The target is an XRE family transcriptional regulator from Aquificae.

Target sequence: MFEEVFRKFIRLKGAFTMANALNTSEKAVYSWSMEEDSPFFRRNPLHRAVEVLDVLKRYSPELLYEVLSEIAERYGYRLEKLPAEEDIKLSKLLKEVSDVPQELIKAYEDGNLTEEEIEKVIKEIQEAQEVLAKKKAYLQWRLEQKKPIRLRRSLG

Starting minibinder: MSREEAVEEMEEVFEAAIEILIAEGANSAEVVELIDNYIRAARQLLSGDDAERFVRRFEQLKRRVLS

Every structure and effect on binding described here comes from computation, not experiment.

## Candidate 1

Problem: The starting binder is the first parent sequence. Its R3 touches target Y108, its A17 meets target V97 and L132, and its E24 forms salt bridges with target K135 and R142. Should I expect R3M+A17G+E24F to leave binding intact, or change it?

Solution: Change it, for the worse, in the prediction. No reliable pose emerges. Lost salt bridges or a helix loosened by glycine could contribute, but the effects cannot be separated.

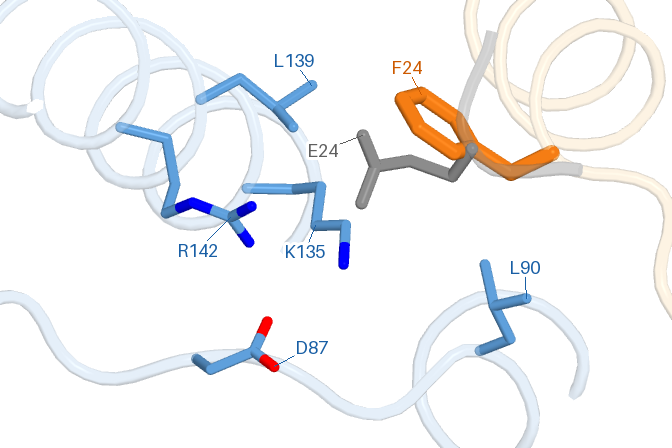
E24F near target K135 and R142, with the old side chain gray, the new one orange and target residues blue. These views use one predicted model apiece and draw its polar contacts as dashes; only those that persist from model to model count as bonds in the text.

## Candidate 2

Problem: Binder M1, in a loop, rests on target I122. How does M1F look for binding?

Solution: Unremarkable, with predicted binding about the same, so the parent sequence stays. Phenylalanine only grazes target Y108 and I125, suggesting that this end contributes little.

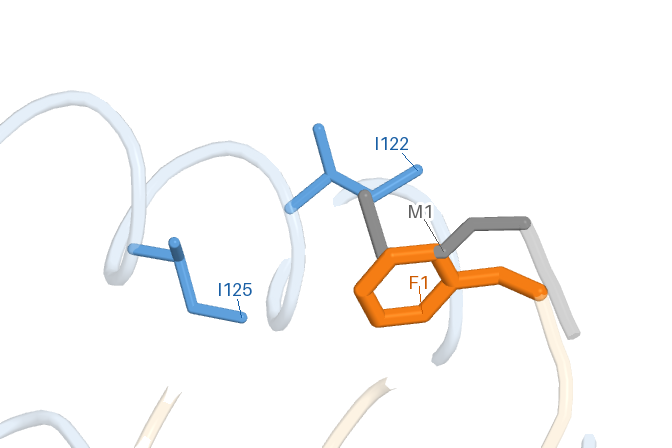
M1F near target I122 and I125.

## Candidate 3

Problem: A41, in binder helix 2, touches target P101 and I105. Predict the effect of A41W on complex formation.

Solution: Complex formation is predicted to be less favored. The binder cannot be placed with confidence, possibly because tryptophan overfills a tight space.

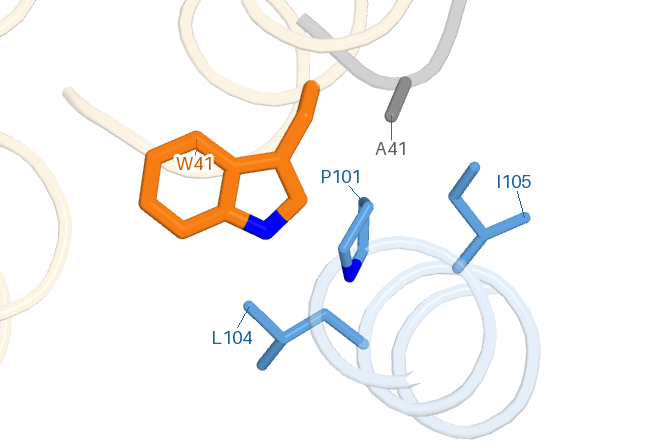
A41W near target P101, L104 and I105.

## Candidate 4

Problem: L34, in binder helix 2, lies against target V97 and S98. Does L34Y improve binding?

Solution: No, predicted binding is worse. The pose is uncertain, but a long, rigid ring may not fit where leucine does.

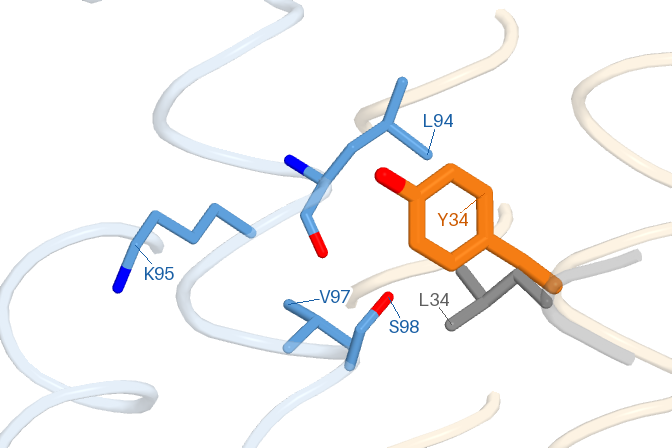
L34Y laid onto the parent sequence's pose, near target L94, V97 and S98.

## Candidate 5

Problem: E24, in binder helix 1, pairs with target K135 and R142 but also lies near the target's like-charged D87. Should I expect E24H to change binding?

Solution: Yes, it is predicted to change for the worse, with no dependable pose. As with phenylalanine, losing the salt bridges probably outweighs any relief from repulsion.

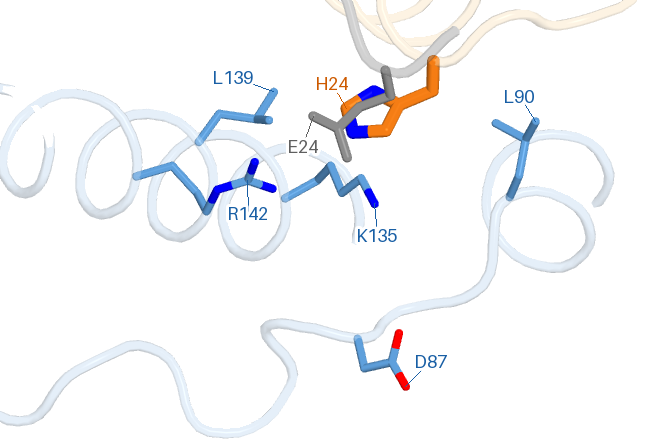
E24H near target D87, K135 and R142.

## Candidate 6

Problem: E9, in binder helix 1, touches target I125 and hydrogen-bonds to target Q129. How does E9A look for binding?

Solution: Promising: predicted binding improves, and this becomes the parent sequence. Alanine keeps the I125 contact without the hydrogen bond. Target L90 now meets binder A26 instead of E24, and binder V13 leaves target L132. A small, helix-favoring residue may suit this nonpolar neighbor better than a charge does.

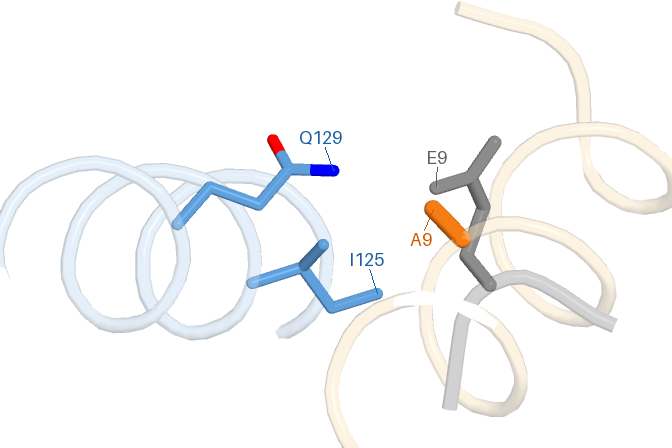
E9A near target I125 and Q129.

## Candidate 7

Problem: Binder A41 still faces target P101 and I105. Predict the effect of A41L on complex formation.

Solution: Complex formation is predicted to be strongly disfavored. Leucine, like tryptophan, yields no trustworthy pose, suggesting room for only a small side chain.

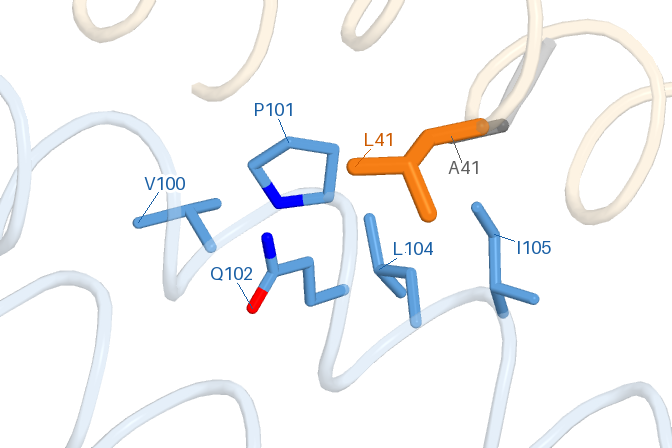
A41L laid onto the parent sequence's pose, near target P101, L104 and I105.

## Candidate 8

Problem: Binder A9 sits against target I125. Does A9T make the binder bind better?

Solution: No, it is predicted to bind far worse. The pose is unresolved, so contacts cannot explain why. Threonine branches next to the backbone and may disturb the helix.

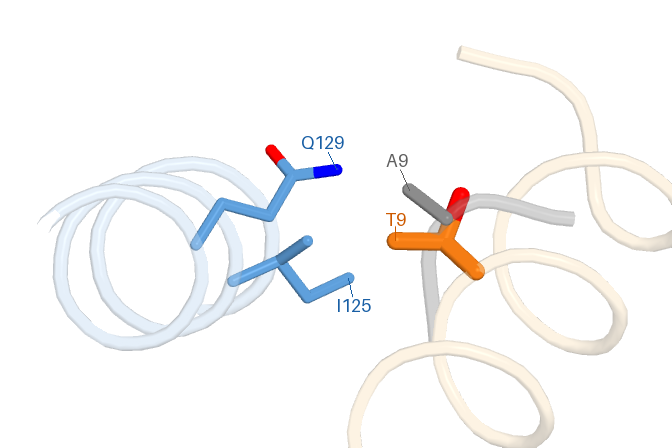
A9T near target I125 and Q129.

## Candidate 9

Problem: L45, in binder helix 2, contacts target L104 and Y108. Should I expect L45I to leave binding intact, or change it?

Solution: Change it, with weaker binding predicted. Isoleucine keeps both partners, though binder V13 loses target V97. The different branching may shift how the helices sit.

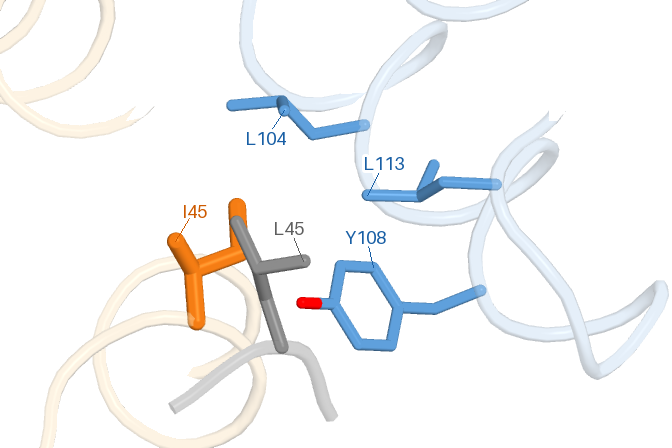
L45I near target L104 and Y108.

## Candidate 10

Problem: V13, in binder helix 1, touches target V97, A128 and Q129. How does V13I look for binding?

Solution: Promising: computed binding improves, and the replacement is carried forward. Isoleucine also reaches target V100, I125 and L132, so its extra carbon probably fills a nonpolar hollow. Among other shifts, the backbone of binder M1 gains a hydrogen bond to target Y108.

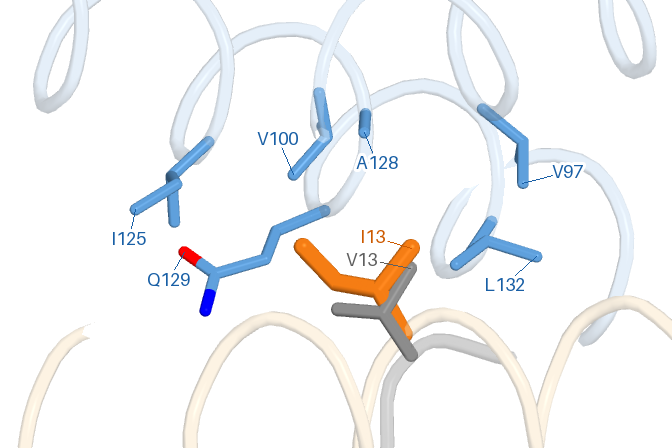
V13I near target V97, V100, I125 and L132, with the old binder laid onto the new pose.

## Candidate 11

Problem: Y38, in binder helix 2, touches target V97 and P101 and hydrogen-bonds to the V97 backbone. F14 and A23, in helix 1, make no lasting target contact. Predict the effect of F14L+A23G+Y38F on complex formation.

Solution: Complex formation is predicted to be favored, and all three replacements enter the parent sequence. Binder F38 keeps both partners without the hydrogen bond, L14 and G23 still lack steady contacts, and M10 loses target P101. These contacts do not explain the gain, and no single replacement can be credited.

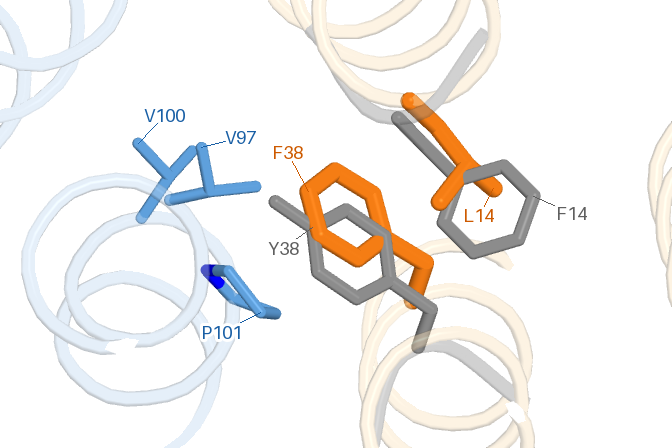
Y38F and F14L near target V97, V100 and P101.

## Candidate 12

Problem: Binder I13 nestles among target V97, V100, I125, A128, Q129 and L132. Does I13P improve binding?

Solution: No, modelled binding is far worse. Proline merely brushes target Q129 and L132, and nearby contacts rearrange. It probably both empties the hollow and distorts helix 1.

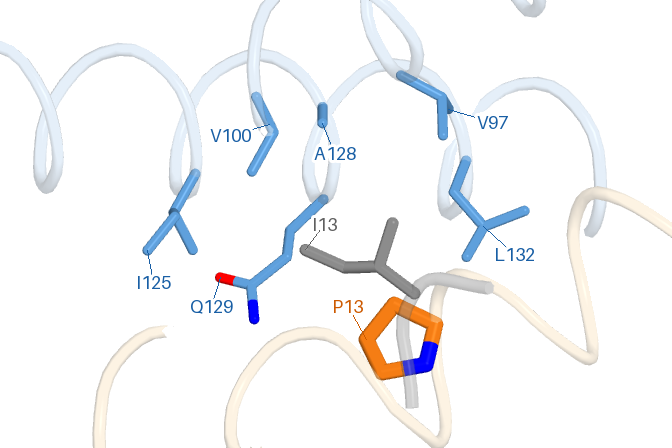
I13P near target V97, Q129 and L132.

## Candidate 13

Problem: L21, in binder helix 1, lies against target L93 and L94. Should I expect L21N to leave binding intact, or change it?

Solution: Change it, with much weaker binding predicted. Asparagine retains only target L94, and its polar amide likely suits this leucine patch poorly.

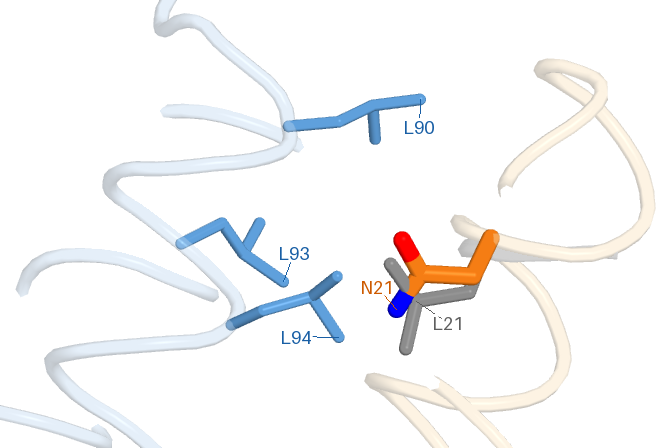
L21N near target L90, L93 and L94.

## Candidate 14

Problem: A6, in binder helix 1, has no consistent target contact. How does A6I look for binding?

Solution: Promising: predicted binding improves, giving a new parent sequence. Isoleucine lightly touches target L104, V121 and I125, while binder M1 loses I125. It may extend the nonpolar interface, though such faint contacts are weak evidence.

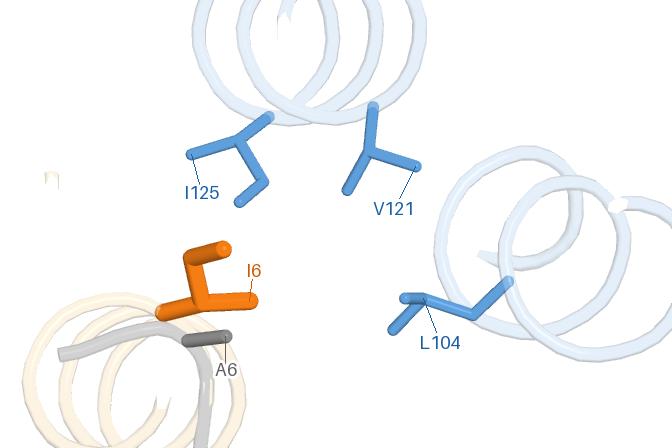
A6I near target L104, V121 and I125.

## Candidate 15

Problem: Binder L21 meets target L93 and L94, binder F38 meets target V97 and P101, and V31, in binder helix 2, has no steady target partner. Predict the effect of L21M+V31I+F38H on complex formation.

Solution: Complex formation is predicted to be less favored. Methionine only skims target L90, L93 and L94, histidine loses target V97, and isoleucine gains no partner. Looser nonpolar packing may outweigh a regained salt bridge between binder E24 and target K135.

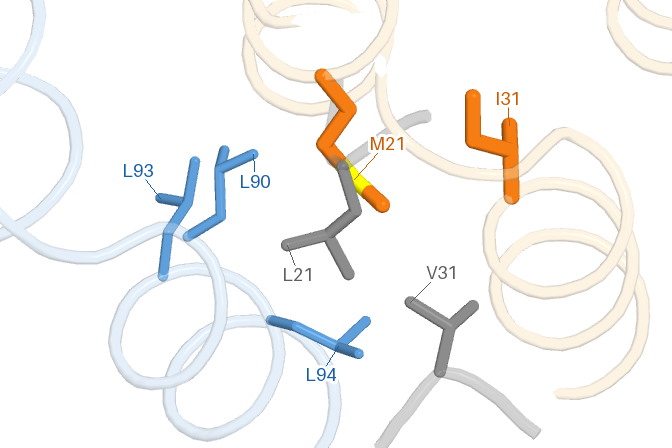
L21M and V31I with target L90, L93 and L94.

## Candidate 16

Problem: Binder I13 sits between target V97 and L132, binder F38 touches target V97 and P101, and binder L45 touches target L104 and Y108. Does I13L+F38L+L45M improve binding?

Solution: No, predicted binding falls sharply. Methionine keeps both partners, but both new leucines lose target V97, and binder L38 hardly reaches P101. Binder L14 picks up V97, apparently without compensating. Shape likely matters alongside hydrophobicity, although no replacement is isolated.

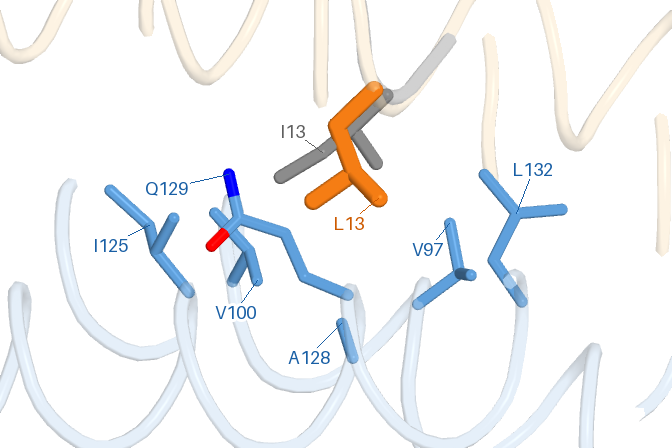
I13L near target V97, I125 and L132.

## Candidate 17

Problem: Binder I13 occupies the hollow beside target I125. In binder helix 2, R40 grazes target I105, and Q44 contacts target I105 and Y108. Should I expect I13F+R40W+Q44Y to leave binding intact, or change it?

Solution: Change it, much for the worse, in the prediction. Tryptophan reaches target L104, I105 and Y108, and tyrosine reaches target L104, A107, Y108 and L113. However, binder positions 9 and 13 lose target I125, and binder I20 loses target L93. Together, the large rings may unseat helix 1.

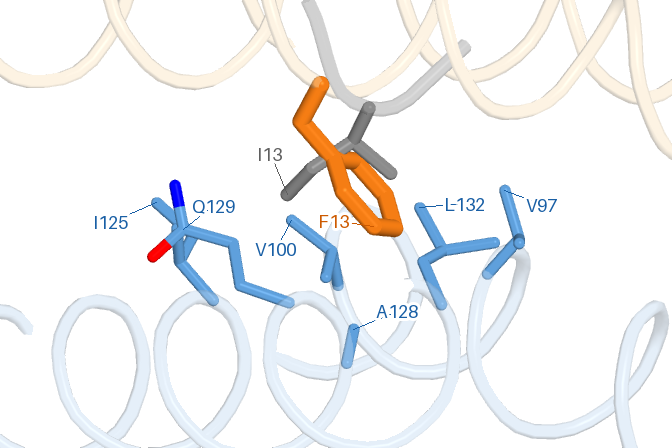
I13F near target V97, I125 and L132.

## What the target wants

The best design is candidate 14, which carries A6I+E9A+V13I+F14L+A23G+Y38F and is predicted to bind far better than the start.

Final sequence: MSREEIVEAMEEILEAAIEILIGEGANSAEVVELIDNFIRAARQLLSGDDAERFVRRFEQLKRRVLS

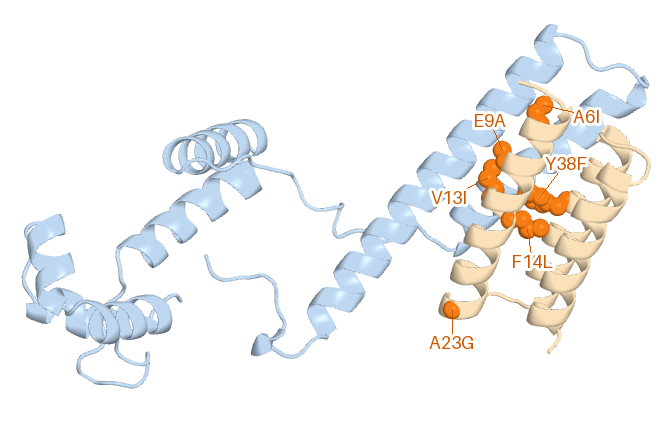
The final complex, with the target pale blue, the binder pale orange and side chains that differ from the start as orange spheres.

The predictions favor two binder helices with a closely fitted nonpolar face. On helix 1, they favor isoleucine at 13 among target V97, I125 and L132, leucine at 21 against target L93 and L94, alanine at 9 and isoleucine at 6. Glutamate at 24 supplies a salt bridge to target R142.

On helix 2, they favor leucine at 34 against target V97 and S98, alanine at 41 against target P101, and leucine at 45 against target L104 and Y108. Phenylalanine at 38 appears to suit target V97 and P101, though that evidence comes only from combined replacements.

The predictions argue against bulk at binder position 41, tyrosine at 34, threonine at 9, proline at 13, asparagine at 21, isoleucine at 45 and loss of the negative charge at 24. They also disfavor adding large rings at 13, 40 and 44 together, despite the new contacts that this creates.